A binder for this site has to cover exposed hydrophobic side chains while accommodating the arginines and polar loop groups among them, which are costly to take out of water without a partner. The target is an ABC transporter domain-containing protein. All structures and binding effects here are computed, not measured.

Target sequence: MMLTVRNLTKSYRASEEQLAVLRGVDLALAAGESVALTGESGSGKSTLLHLIAGLDKADSGEVWLDGALVSDLSDSDRAAMRRDRLGLVFQQFNLIPSLQVGDNLAFQARIAGRHDPAWQDELVKRLGLRTLLDRYPEQLSGGQQQRVAIGRALAIKPLVLLADEPTGNLDEATADDVLALARDLVARTGCGFLMVTHSERLAATLDRRVHLSAGRIT

Starting minibinder, 66 residues: MDKDTIEKMGSLYKFAVEKGPFKSNDKKEIKKALKELKKLKEKVSGDIAYWIQVDYMVSALEEKLK

Predicted structure:
Amino acid sequence: MMLTVRNLTKSYRASEEQLAVLRGVDLALAAGESVALTGESGSGKSTLLHLIAGLDKADSGEVWLDGALVSDLSDSDRAAMRRDRLGLVFQQFNLIPSLQVGDNLAFQARIAGRHDPAWQDELVKRLGLRTLLDRYPEQLSGGQQQRVAIGRALAIKPLVLLADEPTGNLDEATADDVLALARDLVARTGCGFLMVTHSERLAATLDRRVHLSAGRIT
Amino acid sequence: MDKDTIEKMGSLYKFAVEKGPFKSNDKKEIKKALKELKKLKEKVSGDIAYWIQVDYMVSALEEKLK
């Protein structure tokens, strides 16, 4: 298994009460597998994704990435794991506006020391970005911006691509196109793909579906 | 983000990657860049997606100092 989540719990303090968000979550993701994590707003989907990414610490349970326990890493080791091993894509496009598309695409890989020019050229080709490399994000459609964000995340050849509503700001046809490109790239690299979405239609296009309700897999 | 923050993100990235501390073993230069990046990271802390971009740079430079 590329990713294993074991009995993960998380609560937050709200005034004088604790709000249980995750109540013992188990999840597994094989190399090259695509999984949709579905559930209603407030079910804990983004919280789970953030815990897997090491952006927050669980109250209990474990996260394993490529056979290594990562849930007990220090803040600095979790930051290095995100930088070097994980691709992250969010609903907001979050490209750096003062950088050209080519610089955005190479951003994480150059910082991580994992830039591979041949792989970047392949990403440019498959994502249809060739004529856009010298443009700035403000000159791109939302679909084009998300393609750049996906390419940026995949440029390091991550173990897992984690996406939080990656097509949520796109119209239906554009969402289908962007997701199809992401799935093709994931299949070619053998990375695991975990997508948080509330769209049952998009979830149906992935290899497996997992539903989260009130902090539990159902 | 305001215009100053957007411009600083880009310029610190280009300085770090193309000219300065990522290609240098000069610890004074690396520490100077880290100081600016940590200020930027705090300024964007309300936006997790941008915070992560800055965090990549901080993490990489901190590793070079070890």
């Amino acid at each position: 298994m590329m990713l294993t989540v074991r009995n993960l719990t998380k609560s937050y303090r709200a005034s004088e009460e604790q709000l249980a968000v995750l109540r013992g979550v188990d999840l597994a993701l094989a190399a090259g597998e695509s999984v949709a994590l579905t559930g209603e707003s407030g079910s804990g989907k983004s919280t789970l994704l953030h815990l897997i990414a090491g952006l927050d610490k669980a109250d209990s349970g474990e996260v394993w990435l490529d056979g290594a326990l990562v849930s007990d890493l220090s803040d600095s080791d979790r930051a290095a794991m995100r930088r070097d091993r994980l691709g992250l894509v969010f609903q907001q496009f979050n490209l750096i506006p003062s950088l050209q598309v080519g610089d955005n695409l190479a951003f994480q890989a150059r910082i991580a020391g994992r830039h591979d020019p041949a792989w970047q050229d392949e990403l440019v080709k498959r994502l249809g970005l060739r004529t856009l490399l010298d443009r700035y994000p403000e000159q791109l459609s939302g679909g084009q911006q998300q393609r750049v964000a996906i390419g940026r995340a995949l440029a390091i050849k991550p173990l897992v691509l984690l996406a939080d509503e990656p097509t949520g700001n796109l119209d239906e046809a554009t969402a289908d196109d962007v997701l199809a490109l992401a799935r093709d790239l994931v299949a070619r690299t053998g990375c695991g793909f975990l997508m948080v979405t509330h769209s049952e239609r998009l979830a149906a296009t992935l290899d497996r579906r997992v539903h989260l309700s009130a902090g539990r897999i159902t | 983000m305001d215009k100053d923050t957007i411009e600083k993100m880009g310029s610190l990235y280009k300085f770090a990657v193309e000219k300065g501390p990522f290609k240098s073993n000069d610890k004074k230069e690396i520490k100077k860049a880290l100081k600016e990046l940590k200020k930027l990271k705090e300024k964007v802390s309300g936006d997790i997606a941008y915070w992560i971009q800055v965090d990549y740079m901080v993490s990489a430079l901190e590793e070079k100092l070890k």

Binder helix 1 lies along the target loop from Ile96 to Leu99 and reaches Phe107 and Ile111. Helix 3 spans the target from Phe90 and Asn94 to Arg82 and Arg83. Each mutant is made from and compared with the baseline, the best design so far.

Changing glutamate 7 to glutamine in helix 1 leaves predicted affinity about the same. Either side chain only grazes target Ser98, so the charge appears to matter little.

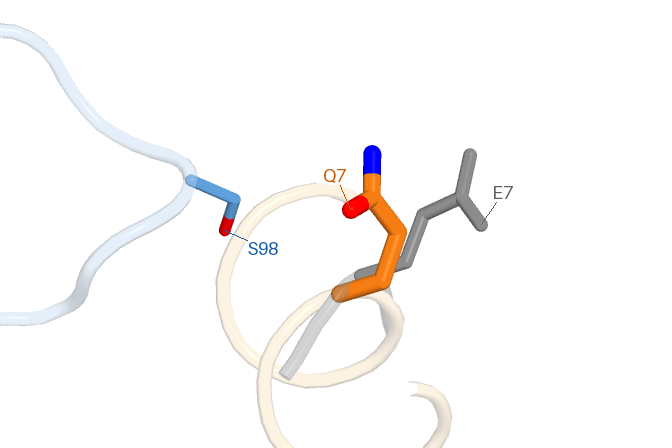
Glutamate 7 to glutamine beside target Ser98, with the old side chain gray, the new one orange and target residues blue. Throughout, dashed lines are the polar contacts of just the one model drawn; the text counts only contacts that most of the models share.

The mutant taking aspartate 47 to asparagine, in the loop before helix 3, scores level with the baseline. The aspartate has no stable partner in this model, and the amide merely brushes target Gln92.

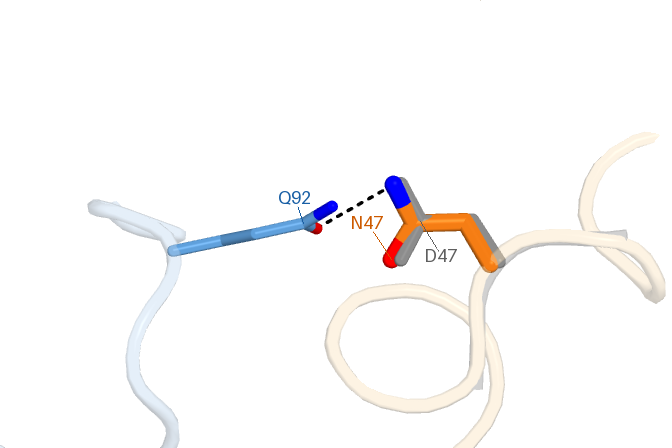
Aspartate 47 to asparagine, near target Gln92.

Editing tyrosine 56 to isoleucine in helix 3 is neither favored nor disfavored by the calculation. The smaller side chain keeps target Arg83, Gln108 and Ile111 but lets go of Arg82 and Phe107. New hydrogen bonds may compensate: binder Asp47 reaches target Asn94, and binder Gln53 reaches the target's Arg152 and Asn94 backbone.

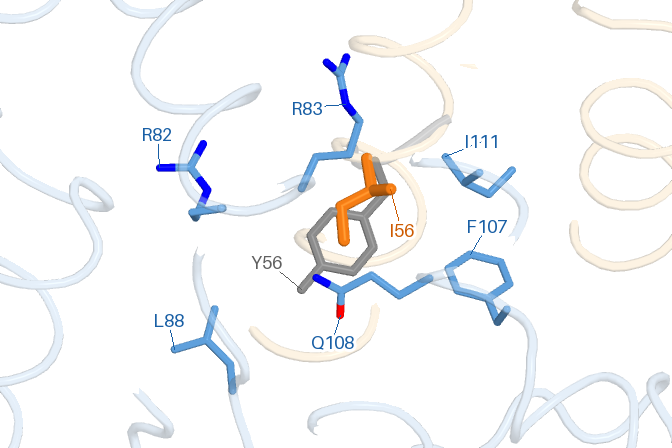
Tyrosine 56 to isoleucine, among target Arg82, Arg83, Phe107, Gln108 and Ile111.

With isoleucine 52 changed to proline, the binder is predicted to bind more weakly. Isoleucine sits against target Leu55, Leu88 and Phe90, of which proline retains only Leu88. Proline also lacks the amide hydrogen a helix uses, so lost packing and strain in helix 3 probably outweigh a new contact between binder Trp51 and target Arg82.

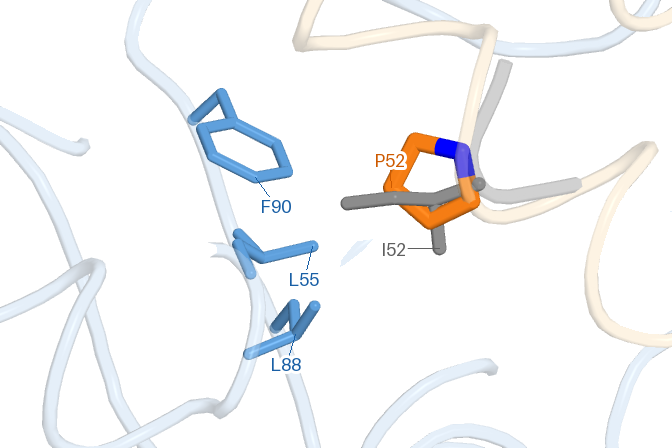
Isoleucine 52 to proline, with target Leu55, Leu88 and Phe90.

Taking glutamine 53 to histidine in helix 3 makes little difference to predicted binding. Glutamine rests on target Phe107, while histidine also touches Ile96 and hydrogen-bonds to Arg152 and the Asn94 backbone. Meanwhile binder Ile52 loses target Leu55 and Phe90, which may cancel the gain.

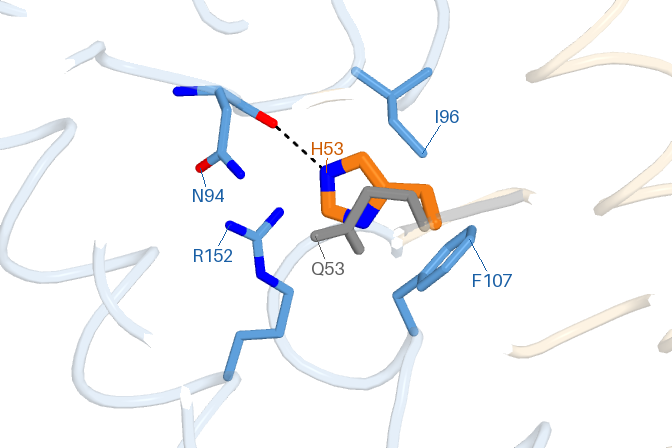
Glutamine 53 to histidine, with target Asn94, Ile96, Phe107 and Arg152.

At the binder's C terminus, lysine 66 to asparagine scores on a par with the baseline. Lysine's glancing contact with target Ser76 disappears, apparently at little cost.

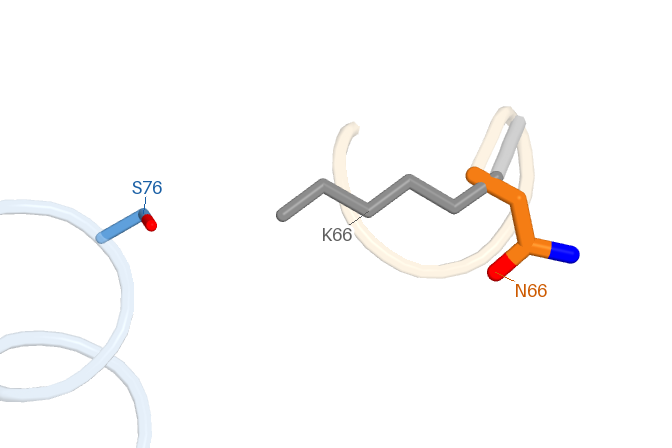
Lysine 66 to asparagine, near target Ser76.

The edit of tyrosine 50 to histidine, early in helix 3, is neutral in the calculation. Histidine stays against target Asn94 but loses the packing and backbone hydrogen bond with Leu95, suggesting that these are dispensable.

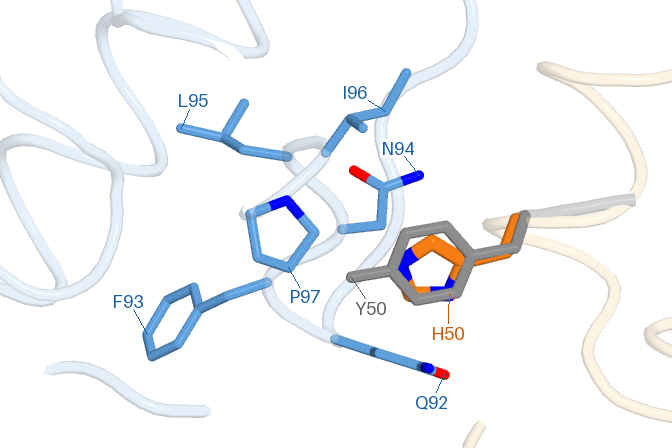
Tyrosine 50 to histidine, along the target loop from Gln92 to Pro97.

When the edit is glutamine 53 to methionine, predicted affinity rises. Methionine keeps target Phe107 and adds packing against Asn94, Ile96 and Arg152. Histidine reaches the same residues without benefit, so the likely advantage is a flexible, nonpolar chain that fits without disturbing binder Ile52. Binder Glu18 and Glu63 also cease to crowd the like charges of target Asp103 and Asp84, though each shift occurs in neutral mutants too. This mutant becomes the baseline.

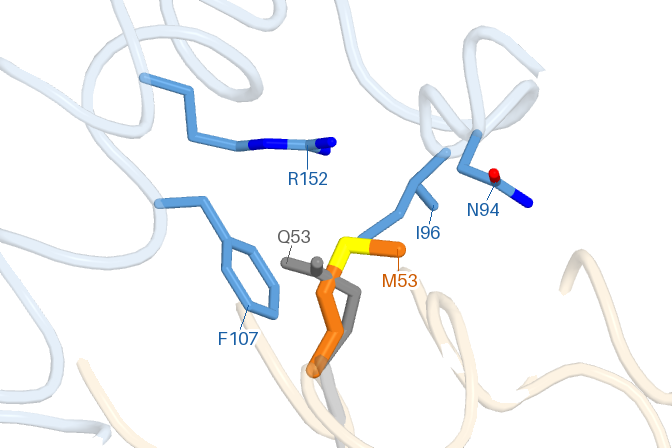
Glutamine 53 to methionine, with target Asn94, Ile96, Phe107 and Arg152.

On this background, aspartate 47 to asparagine again leaves predicted binding essentially unchanged. The aspartate now hydrogen-bonds to target Asn94, which asparagine only skims, so that bond seems to be worth little.

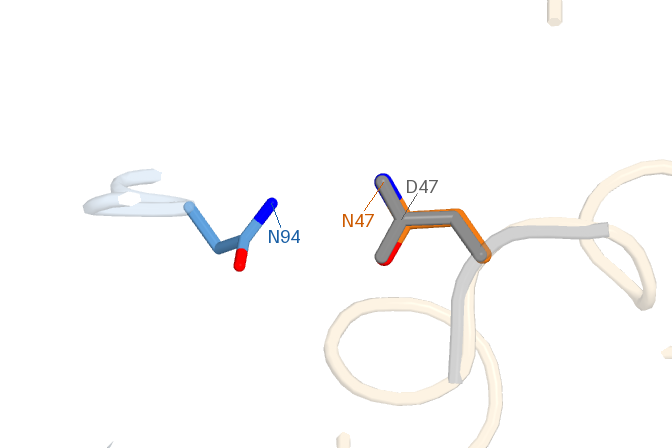
Aspartate 47 to asparagine, beside target Asn94.

Changing isoleucine 6 to leucine in helix 1 is predicted to improve binding. Both isomers lie against target Pro97, while a backbone hydrogen bond to target Ser98 is lost, as is the contact of binder Met53 with target Asn94. The contacts do not explain the gain, although leucine, unbranched at its beta carbon, generally suits a helix better. Leu6 joins Met53 in the baseline.

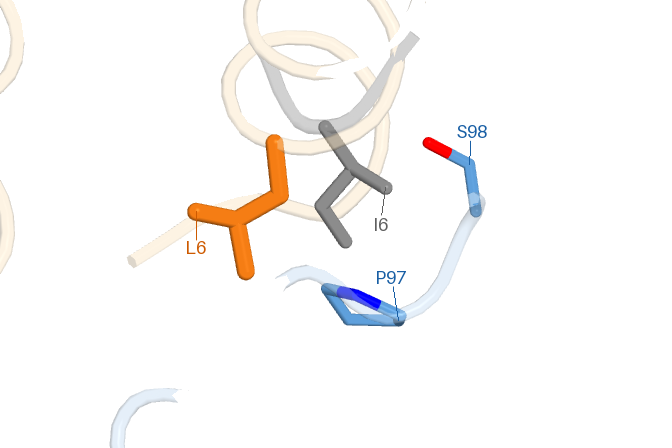
Isoleucine 6 to leucine, with target Pro97 and Ser98.

Lengthening aspartate 55 to glutamate in helix 3 gives a mutant that scores alongside the baseline. Both acids form a salt bridge with target Arg82, and glutamate's added contact with target Ala79 brings no evident benefit.

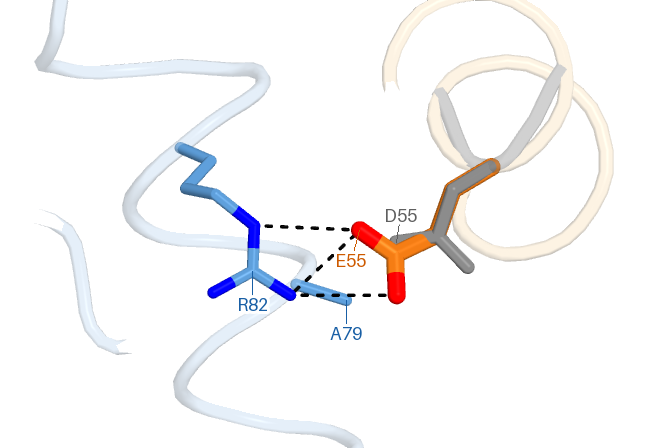
Aspartate 55 to glutamate, with target Ala79 and Arg82.

For isoleucine 48 to leucine, at the start of helix 3, predicted affinity holds steady. Leucine preserves the packing against target Leu55 and Phe90 and also meets target His50. Either aliphatic shape seems adequate for this patch.

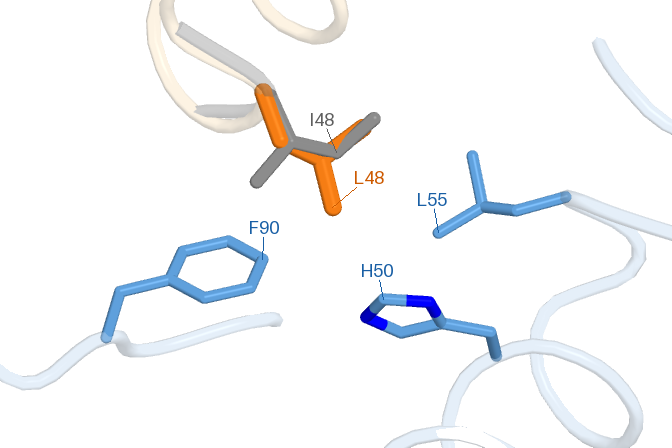
Isoleucine 48 to leucine, with target His50, Leu55 and Phe90.

Editing methionine 9 to leucine in helix 1 draws no preference from the calculation. Both hydrophobic side chains cover target Ile96, while binder Met53 trades target Arg152 for Asn94.

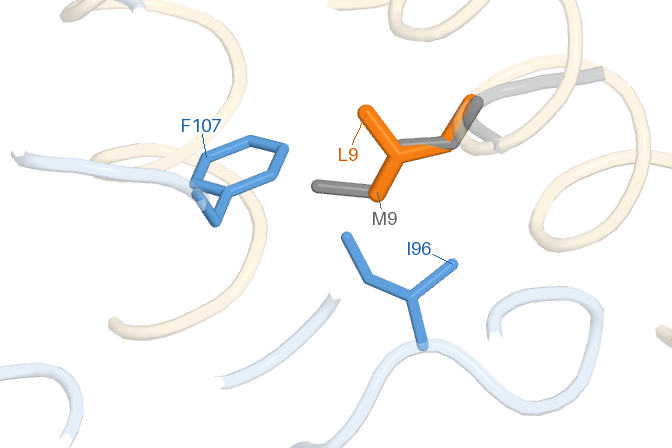
Methionine 9 to leucine, near target Ile96 and Phe107.

The loop edit aspartate 47 to proline is disfavored by the calculation. The hydrogen bond to target Asn94 dwindles to a faint touch, although binder Met53 gains contact there. Asparagine gives up the same bond without penalty, so proline's constrained backbone is the likelier cause.

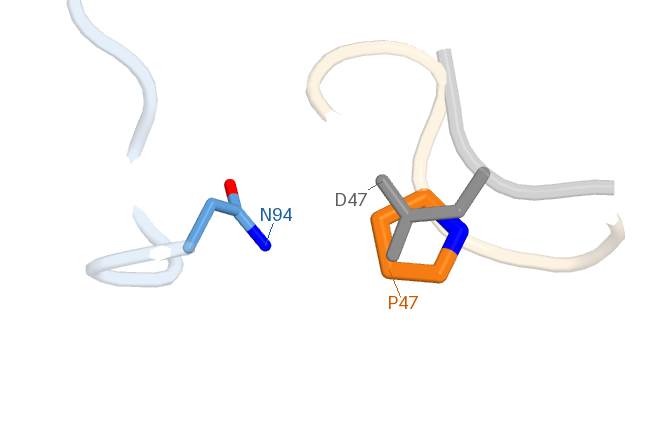
Aspartate 47 to proline, beside target Asn94.

With tyrosine 56 changed to histidine, the design is predicted to bind about as tightly as the baseline. The smaller ring still lies against target Arg82, Arg83, Gln108 and Ile111, but loses Phe107 and the hydrogen bond that tyrosine makes to Gln108 in this baseline. As with isoleucine, the remaining packing appears sufficient.

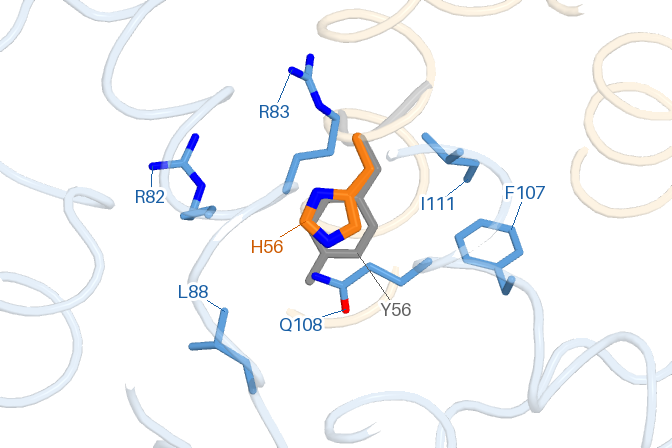
Tyrosine 56 to histidine, among target Arg82, Arg83, Phe107, Gln108 and Ile111.

Enlarging alanine 49 to glutamine in helix 3 has no clear effect on predicted affinity. Both contact target Phe90 and Asn94, so the longer side chain is accommodated without finding a new partner.

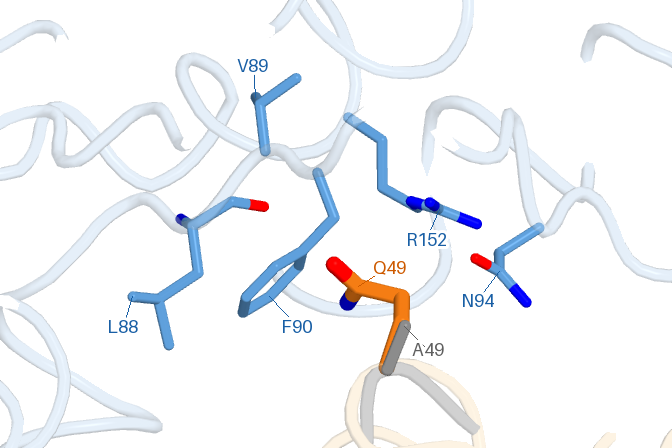
Alanine 49 to glutamine, with target Leu88, Val89, Phe90, Asn94 and Arg152.

Changing valine 17 to aspartate in helix 1 is predicted to impair binding. A marginal contact with target Arg110 becomes a salt bridge, but binder Lys14 loses its own bridge to target Asp103. Binder Met53 also swaps target Arg152 for Asn94, as in the neutral Leu9 mutant. Plausibly, exchanging salt bridges gains nothing, while aspartate is costly to desolvate and a poor helix former.

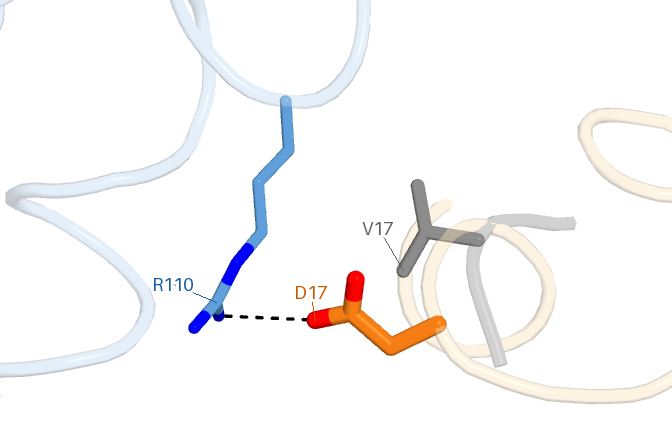
Valine 17 to aspartate, beside target Arg110.

The best design overall carries glutamine 53 to methionine and isoleucine 6 to leucine. It scores far above the starting design, and its interface is predicted with confidence.

Final sequence: MDKDTLEKMGSLYKFAVEKGPFKSNDKKEIKKALKELKKLKEKVSGDIAYWIMVDYMVSALEEKLK

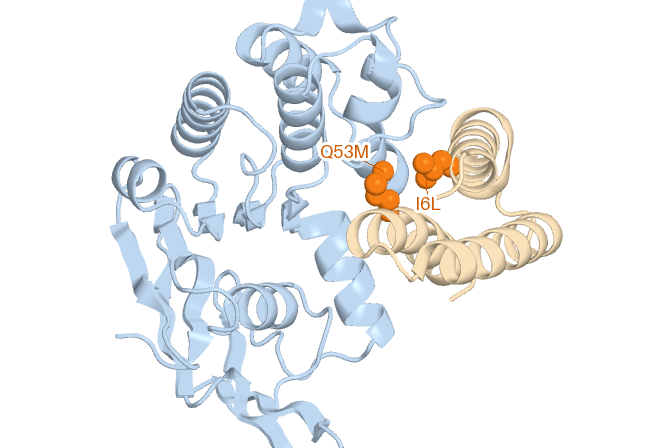
The final complex, with the target pale blue, the binder pale orange and binder Leu6 and Met53 as orange spheres.

The predictions favor a hydrophobic face on undistorted helices. On the binder, that means flexible methionine at 53 against target Ile96, Phe107 and Arg152, leucine at 6 on target Pro97, and aliphatic side chains at 48 and 52 over target Leu55 and Phe90. Binder position 9 accepts methionine or leucine, and 56 accepts tyrosine, histidine or isoleucine. Binder Tyr13, Phe22 and Met57 cover target Ile111 in the model, though no mutant tests them.

Around that face, the favored design pairs binder Lys14 with target Asp103, an acid at binder position 55 with target Arg82, and binder Glu63 with target Arg83. Extra polar contacts alone bring no predicted reward. The edits to avoid, according to the calculation, are proline at binder positions 47 or 52 and aspartate at 17.